Reshaping a nanobody against the anti-sigma F factor antagonist

The starting design was a 112-residue nanobody that sat against a largely helical face of its target, the anti-sigma F factor antagonist from Sporomusaceae. Every structure and binding outcome here was computed, and none was measured in the lab. Residues are numbered sequentially along each chain, without an antibody numbering scheme.

Target: MKISTHVRKEYLVIRAEGEFDVHAADEFKQTVDNALETCGARNLALSFKGVTFIDSSGVGAILSRYKRVQQLGGEVVVMNLQPQVARVLELSGLFRLLKVYQSEKQAFEGA

Starting design: EVQLVESGGGLVQAGGSLRLSCVASGIHDEDLPMAWYRQPPGNERDWVATIFDDLTLNADSVKGRFTVSRDNAKNTLYLQMNSLEPEDTATYYCWDPGDQIWGQGTLVTVSS

Computed backbone of the complex, before any changes:
Amino acid sequence: MKISTHVRKEYLVIRAEGEFDVHAADEFKQTVDNALETCGARNLALSFKGVTFIDSSGVGAILSRYKRVQQLGGEVVVMNLQPQVARVLELSGLFRLLKVYQSEKQAFEGA
Amino acid sequence: EVQLVESGGGLVQAGGSLRLSCVASGIHDEDLPMAWYRQPPGNERDWVATIFDDLTLNADSVKGRFTVSRDNAKNTLYLQMNSLEPEDTATYYCWDPGDQIWGQGTLVTVSS
């Protein structure tokens, strides 16, 4: 899985592409942790336009970062979900914790 | 590999309670989410509850009546079901969402 980061407003934006599985979970968690320490943002935005697959390791990685961001007093949002990824997150109950947007424009211009 | 075995299902009167168990055989990582699903007769499987570490989530249809919990020392996931209603009749499955590992299911029948 390829991961890039940037900051927009008070959000650390993570853009990812590929498969979010056991092989990607630790890299994702470490990338988010390092970027949060460096950028000073408290909120996390997950832009998953290129993510084609997610399993329990990916769901767990999202949940573990959600818990960390909550401890910082921030929120986690997700955007650009492909239908098959959205279904896994929905069926795992994560939409009760995460706000879902179709794009970065929707997320940041509608705030 | 983890294998999941559900138990505790049976016939119960409306208003009653049951506790379902799911024993994971093999190594179980407490940092992975686990879930309960149910499949009513002739219908698709519906999400019931998810647990991740100390975080729990419930479907609206069971909120306040069902409680998911976990005993890591016994590698066991529980579903405490109270105030059961006939519409809770289903086969209940324990699920590891990442590896798409399902148990065999345990049948709960709630009579009116």

The binder's Pro33 in CDR1 and Phe52 in CDR2 rested on the target helix around Gly60 and Leu63, while its Asp53 and Asp54 formed salt bridges with the target's Lys67. Framework residues Tyr37 and Trp47 covered the target's Leu91, and the binder's Asp60 paired with the target's Arg96. From CDR3, Asp96 and Gly98 hydrogen-bonded to the target's Ser56. A script chose the mutations, and each trial was built on the current lead and compared with it.

In trial 1, Leu57Thr, Ala59Asp and Gly98Leu were predicted to weaken binding greatly. The binder's Leu57 had lain against the target's Gly93 and Leu97, Ala59 had grazed the target's Arg96, and Gly98 had bonded to the target's Ser56. The variant could not be placed reliably, so its new contacts were unknown.

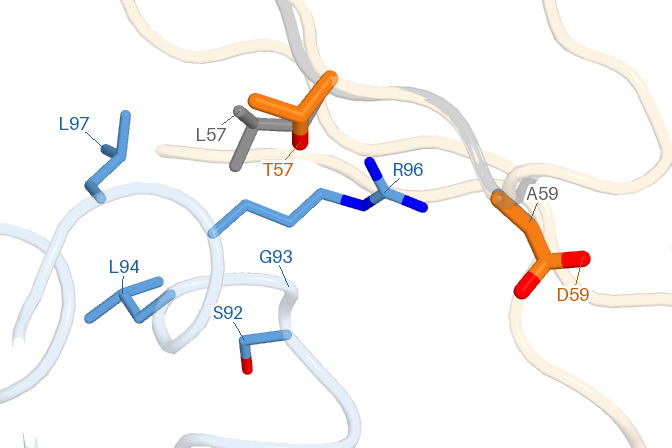
Leu57Thr and Ala59Asp laid onto the earlier pose near the target's Gly93, Arg96 and Leu97, with old side chains gray, new ones orange and target residues blue. Throughout, dashed lines are the polar contacts of just the one model drawn; the text counts only contacts that most of the models share.

Trial 2 set Pro97Leu and Gly98Asp against the current lead, and the variant was predicted to bind more weakly. In CDR3, the new leucine leaned on the target's Ser56, which the proline had only brushed. Asp98 hydrogen-bonded to that serine but sat near the target's Asp55, where like charges may have carried a cost.

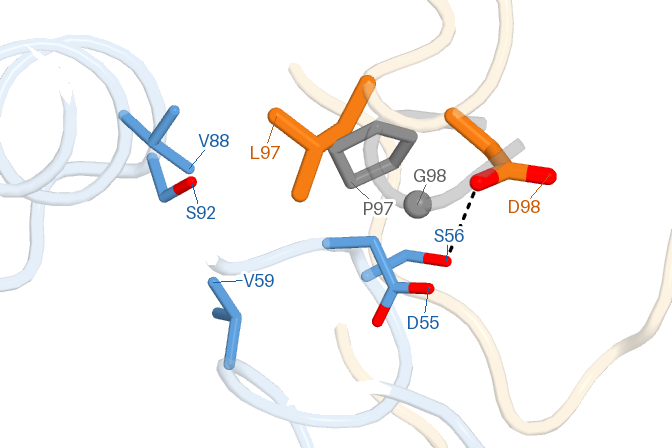
Pro97Leu and Gly98Asp beside the target's Asp55 and Ser56.

With Pro33Val, Pro97Leu and Gly98Asp in trial 3, the modelled complex was likely much tighter, and all three were carried forward. Only Pro33Val separated this from trial 2, so it made the difference in this background. Proline had touched the target's Val59, Gly60 and Leu63; valine met Ser56 and Val59 and made a backbone hydrogen bond to Ser56. Valine has the backbone NH that proline lacks, and it may have let the loops settle differently.

The binder's Leu97 now reached the target's Asp55, Val59 and Val88 as well as Ser56, and Asp98 gained a bond to that serine's backbone. The binder's Asp46 paired with the target's Arg96, and its Leu55 took over from Phe52 against the target's Leu63 and Ser64.

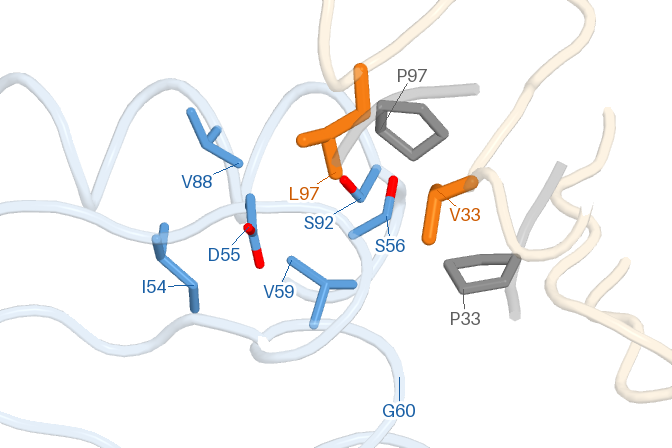
Pro97Leu and Pro33Val with the target's Asp55, Ser56, Val59 and Val88.

Trial 4 put Asp31Gly, Leu32Ile and Val33Ile on the binder, and predicted binding went down. Positions 31 and 32 stayed at the fringe of the interface. Ile33 still touched the target's Ser56 and Val59 but lost the backbone hydrogen bond, and the binder's Asp98 fitted less closely against Ser56. The larger side chain may have crowded this spot, though it was not tested alone.

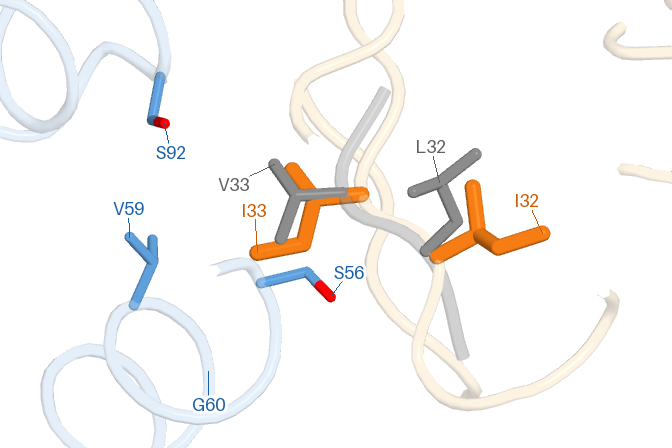
Val33Ile and Leu32Ile near the target's Ser56 and Val59.

With Leu32Phe, Thr50Ala and Leu97Ile in trial 5, computed binding came out far weaker. No dependable pose emerged. Alanine lacks the hydroxyl of the binder's Thr50, which had bonded to the backbone of the target's Ser92, and isoleucine reshaped a side chain that had reached the target's Val59 and Val88. Either could have mattered, as could the bulkier residue 32.

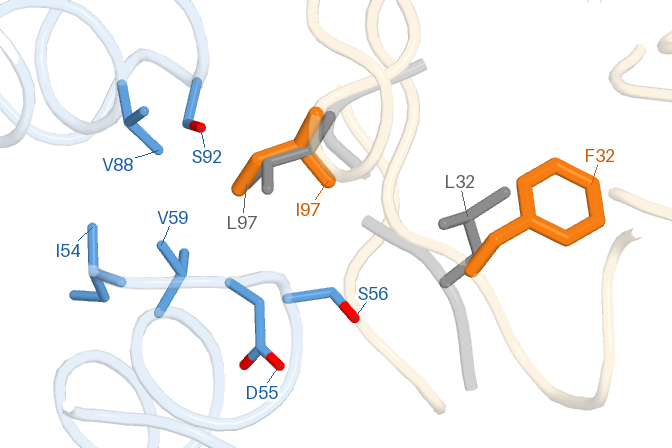
Leu97Ile and Leu32Phe with the target's Ser56, Val59 and Val88.

In trial 6, Asp31Ser and Asp98Asn lowered predicted binding. Ser31 stayed peripheral, while Asn98 removed the like charge beside the target's Asp55 and kept hydrogen-bonding to Ser56. However, it fitted less snugly, and the binder lost Val33's backbone bond and Asp46's salt bridge. Relieving the repulsion was apparently not enough.

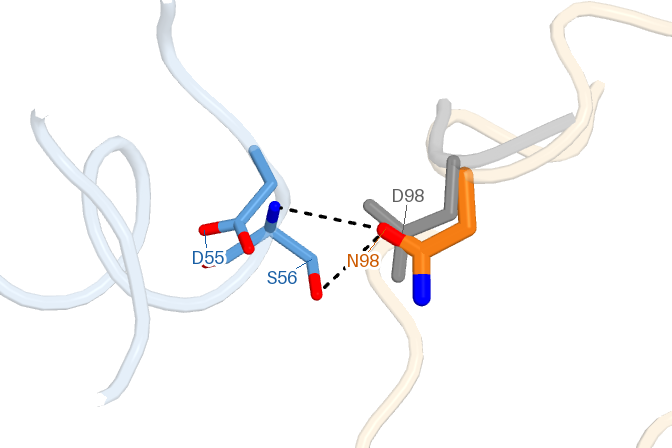
Asp98Asn beside the target's Asp55 and Ser56.

Trial 7's Val33Phe, Leu55Ile and Leu97Gln were predicted to weaken binding sharply. All three replaced binder side chains that had lain against the target, and the resulting pose was too uncertain to read. A ring at 33 and a polar group at 97 may both have suited the surface around the target's Val59 poorly.

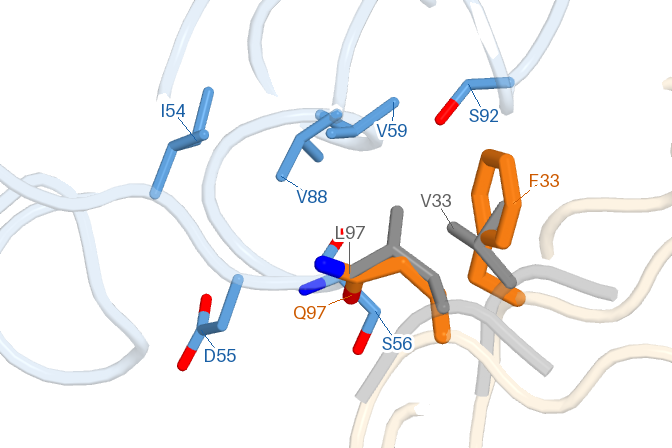
Leu97Gln and Val33Phe around the target's Ser56, Val59 and Val88.

Trial 8 set Asp31Ser and Leu57Phe against the current lead; the variant was predicted to bind tighter, and both mutations were kept. In CDR2, Phe57 preserved the leucine's contacts with the target's Leu63 and Leu97 and added Tyr66. A broad ring suits such a hydrophobic patch, making it the likelier contributor, since Ser31 still only skimmed the target. The binder's Leu32 also gained contact with the target's Ser57, although Val33's backbone bond and Leu55's contact with the target's Leu63 were lost.

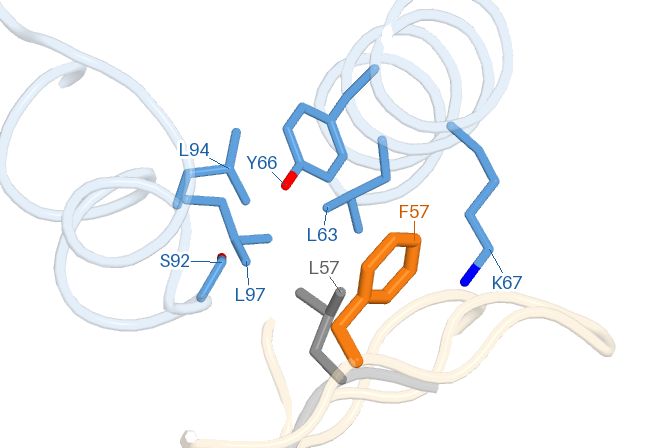
Leu57Phe among the target's Leu63, Tyr66 and Leu97.

The modelled complex bearing Phe52Leu and Leu55Glu in trial 9 was likely looser. The binder's Leu52 kept the ring's contact with the target's Gly60 and added Leu63, while Glu55 left the target's Ser64 for a salt bridge with Lys67. Surface charges are already well solvated, so that pairing may not have repaid the loss of leucine.

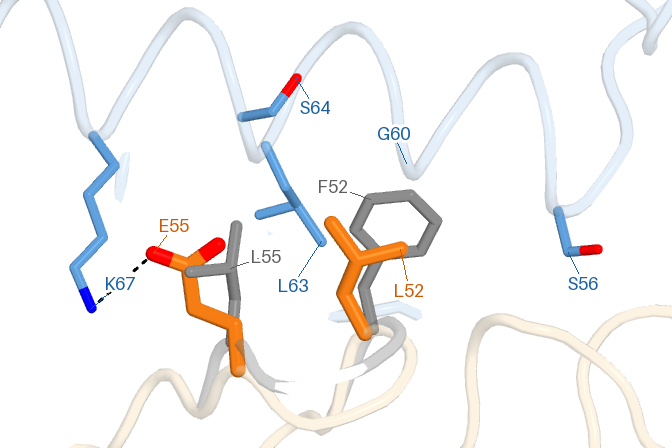
Phe52Leu and Leu55Glu along the target's Gly60, Leu63, Ser64 and Lys67.

Trial 10 put Asp29Ser, Leu32His and Asp98Asn on the binder, and predicted binding stayed roughly flat. Position 29 remained clear of the target. His32 and Asn98 both gave up hydrogen bonds and close contact with the target's Ser56, though the charge clash with its Asp55 also went. The contacts did not settle why so little changed.

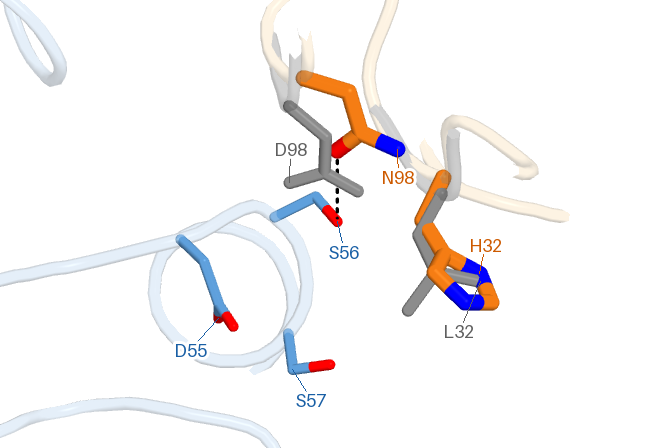
Asp98Asn and Leu32His near the target's Asp55, Ser56 and Ser57.

With Leu32His and Asn58Tyr in trial 11, computed binding came out stronger, and this variant became the current lead. His32 only brushed the target's Ser56, where leucine had held both Ser56 and Ser57, and position 58 had no lasting target contact before or after. The binder's Val33 regained its backbone bond to Ser56, so the benefit may have been indirect.

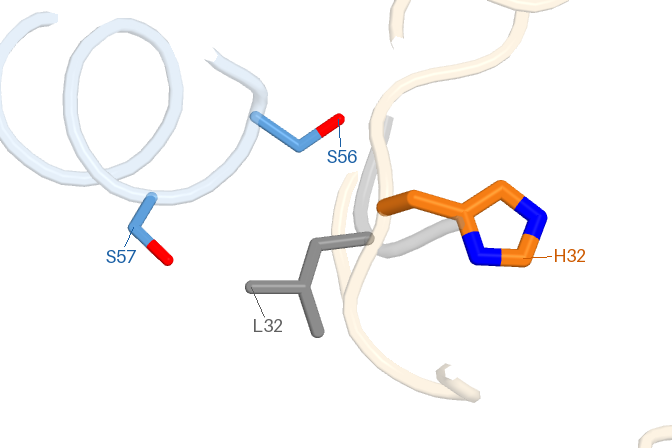
Leu32His beside the target's Ser56 and Ser57.

In trial 12, Trp95Val, Asp98Thr and Gln100Trp lowered predicted binding steeply. The binder's Trp95 had covered the target's Leu91 and Ser92, Asp98 had bonded to its Ser56, and Gln100 had grazed its Val88. The variant found no trustworthy pose, though losing the large tryptophan surface was a plausible cause.

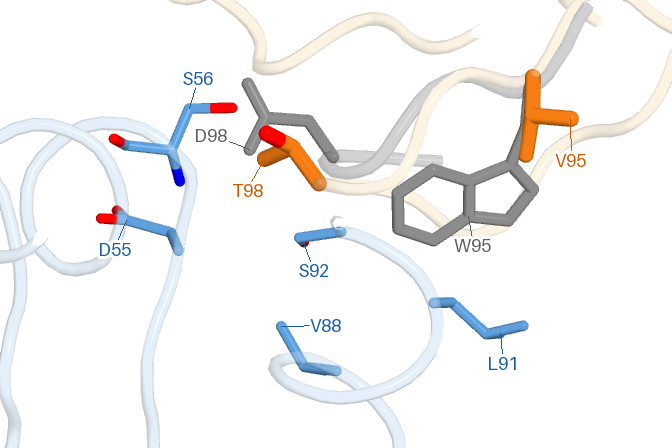
Asp98Thr and Trp95Val laid onto the earlier pose by the target's Ser56, Leu91 and Ser92.

Trial 13's Ala35Gly and Leu55Phe were predicted to weaken binding. Gly35 lost a faint contact with the target's Leu91, while Phe55 added the target's Lys67 to Leu63 and Ser64. The binder's Phe57 gained contacts too, but its framework let go of others: Tyr37 with the target's Glu90, Asp46 with Arg96, and Trp47 with Leu97. Those losses may have outweighed the gains in CDR2.

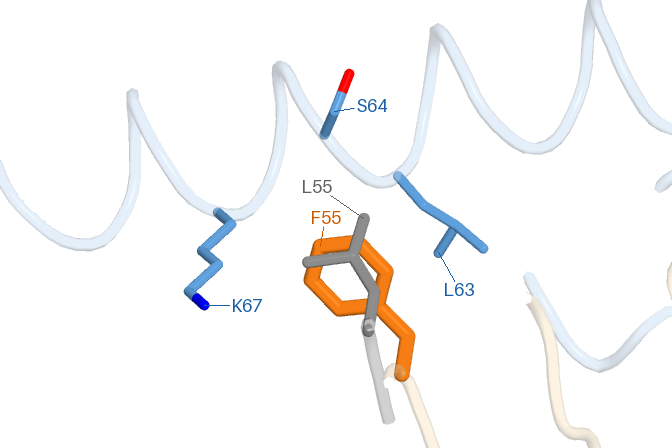
Leu55Phe with the target's Leu63, Ser64 and Lys67.

Trial 14 set Asp29Ser, Asp53Glu and Asp98Asn against the current lead, and the variant was predicted to bind far more weakly. Ser29 stayed out of contact, but the longer Glu53 reached the target's Lys67, and the pose shifted. The binder's Asn98 and Val33 were left without hydrogen bonds to the target's Ser56, and Tyr37 lost its bond to the target's Glu90. Since the other two mutations had been tolerated in trial 10, on an earlier lead, Glu53 may have pulled the binder out of position.

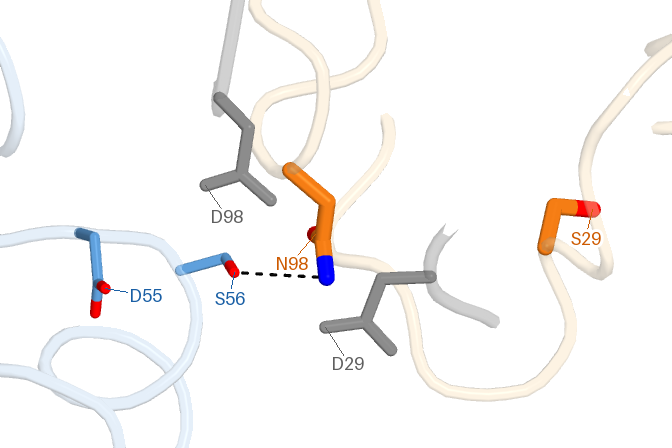
Asp98Asn and Asp29Ser, with the target's Asp55 and Ser56.

The modelled complex bearing Ala35Val, Trp95Tyr and Leu97Gln in trial 15 was likely much looser. The binder adopted a different pose, with Val35 and Tyr95 away from the target's Leu91 and Gln97 only skimming the target's Ser56, Val59 and Gly60. Weaker hydrophobic anchoring by CDR3 was a reasonable explanation, though no mutation was isolated.

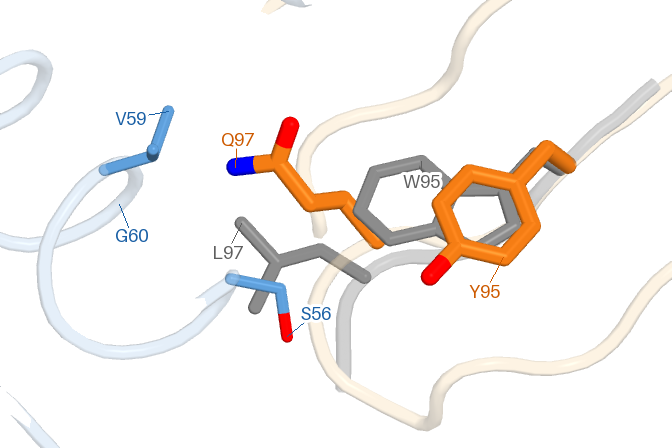
Leu97Gln and Trp95Tyr near the target's Ser56, Val59 and Gly60, with the old binder laid onto the new pose.

Trial 16 put Asp29Gly and His32Asn on the binder, and predicted binding was essentially level. Gly29 stayed clear of the target, and Asn32 added a hydrogen bond to the target's Ser56. Such a bond may simply have replaced one to water.

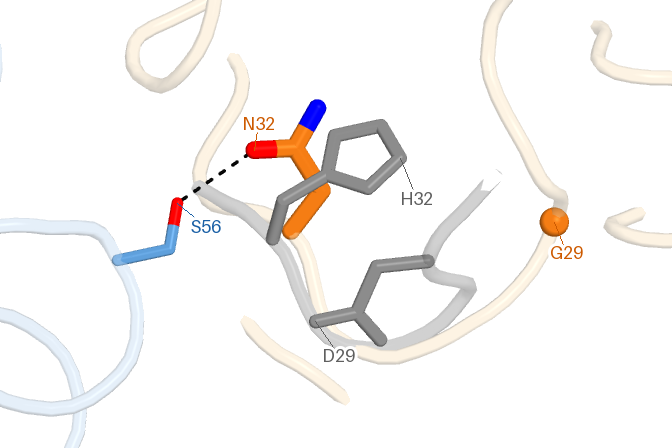
His32Asn and Asp29Gly, with the target's Ser56.

With Leu55Thr and Phe57Glu in trial 17, computed binding came out far weaker. The binder's Thr55 kept the target's Leu63 and traded Ser64 for Lys67. Glu57 formed a salt bridge with Lys67 but lost Leu63 and put a charge against the target's Tyr66 and Leu97, probably a poor substitute for an aromatic ring.

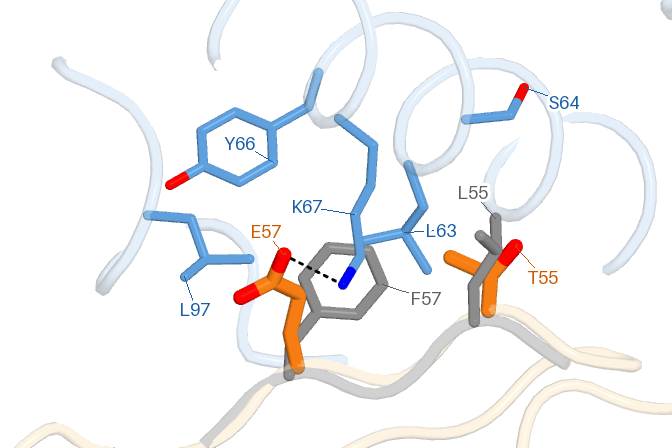
Phe57Glu and Leu55Thr among the target's Leu63, Tyr66, Lys67 and Leu97.

In trial 18, His32Arg and Leu97Thr kept predicted binding about steady. Arg32 remained peripheral, while the binder's Thr97 exchanged leucine's contacts, including the target's Val59 and Val88, for a hydrogen bond to the target's Ser92. That bond may have compensated, suggesting that leucine was not essential here.

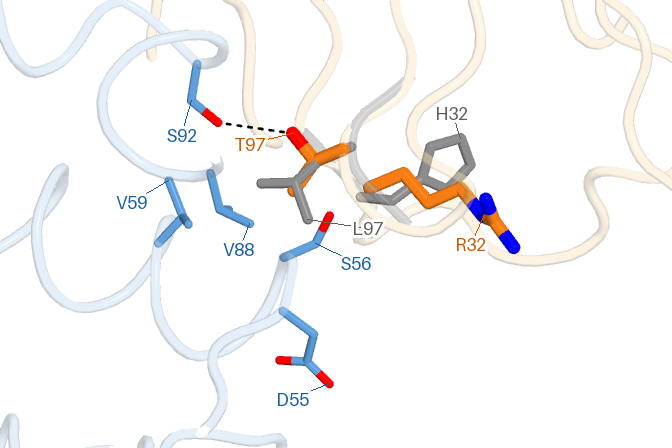
Leu97Thr and His32Arg with the target's Ser56, Val59, Val88 and Ser92.

The best design overall came from trial 11 and carried Asp31Ser, Leu32His, Pro33Val, Leu57Phe, Asn58Tyr, Pro97Leu and Gly98Asp. It was predicted to bind far better than the start, with a confidently modelled interface.

Final design: EVQLVESGGGLVQAGGSLRLSCVASGIHDESHVMAWYRQPPGNERDWVATIFDDLTFYADSVKGRFTVSRDNAKNTLYLQMNSLEPEDTATYYCWDLDDQIWGQGTLVTVSS

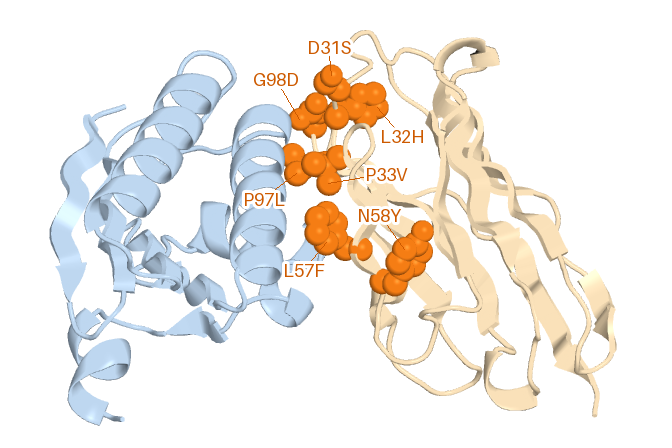
The whole final complex, with the target pale blue, the binder pale orange and side chains that differ from the start as orange spheres.

The predictions favored a binder that held both the target's Ser56 region and its neighboring hydrophobic surfaces. Near the target's Ser56 and Val59, they favored a compact valine at binder position 33, supported by a hydrogen-bonding aspartate at 98 and leucine at 97, where a threonine-bearing variant did about as well. They favored aromatic Phe57 over the target's Leu63, Tyr66 and Leu97, with the binder's Leu55 and Phe52 alongside. The best design also kept Tyr37, Trp95 and Trp102 around the target's Leu91, Thr50 bonded to the target's Ser92, and Asp46 and Trp47 at the target's Arg96.

Binder positions 29, 31 and 32 looked comparatively tolerant. The predictions disfavored variants that enlarged Val33, shrank Trp95, put glutamine at 97 or added glutamates reaching for the target's Lys67, although each of those changes came with other mutations.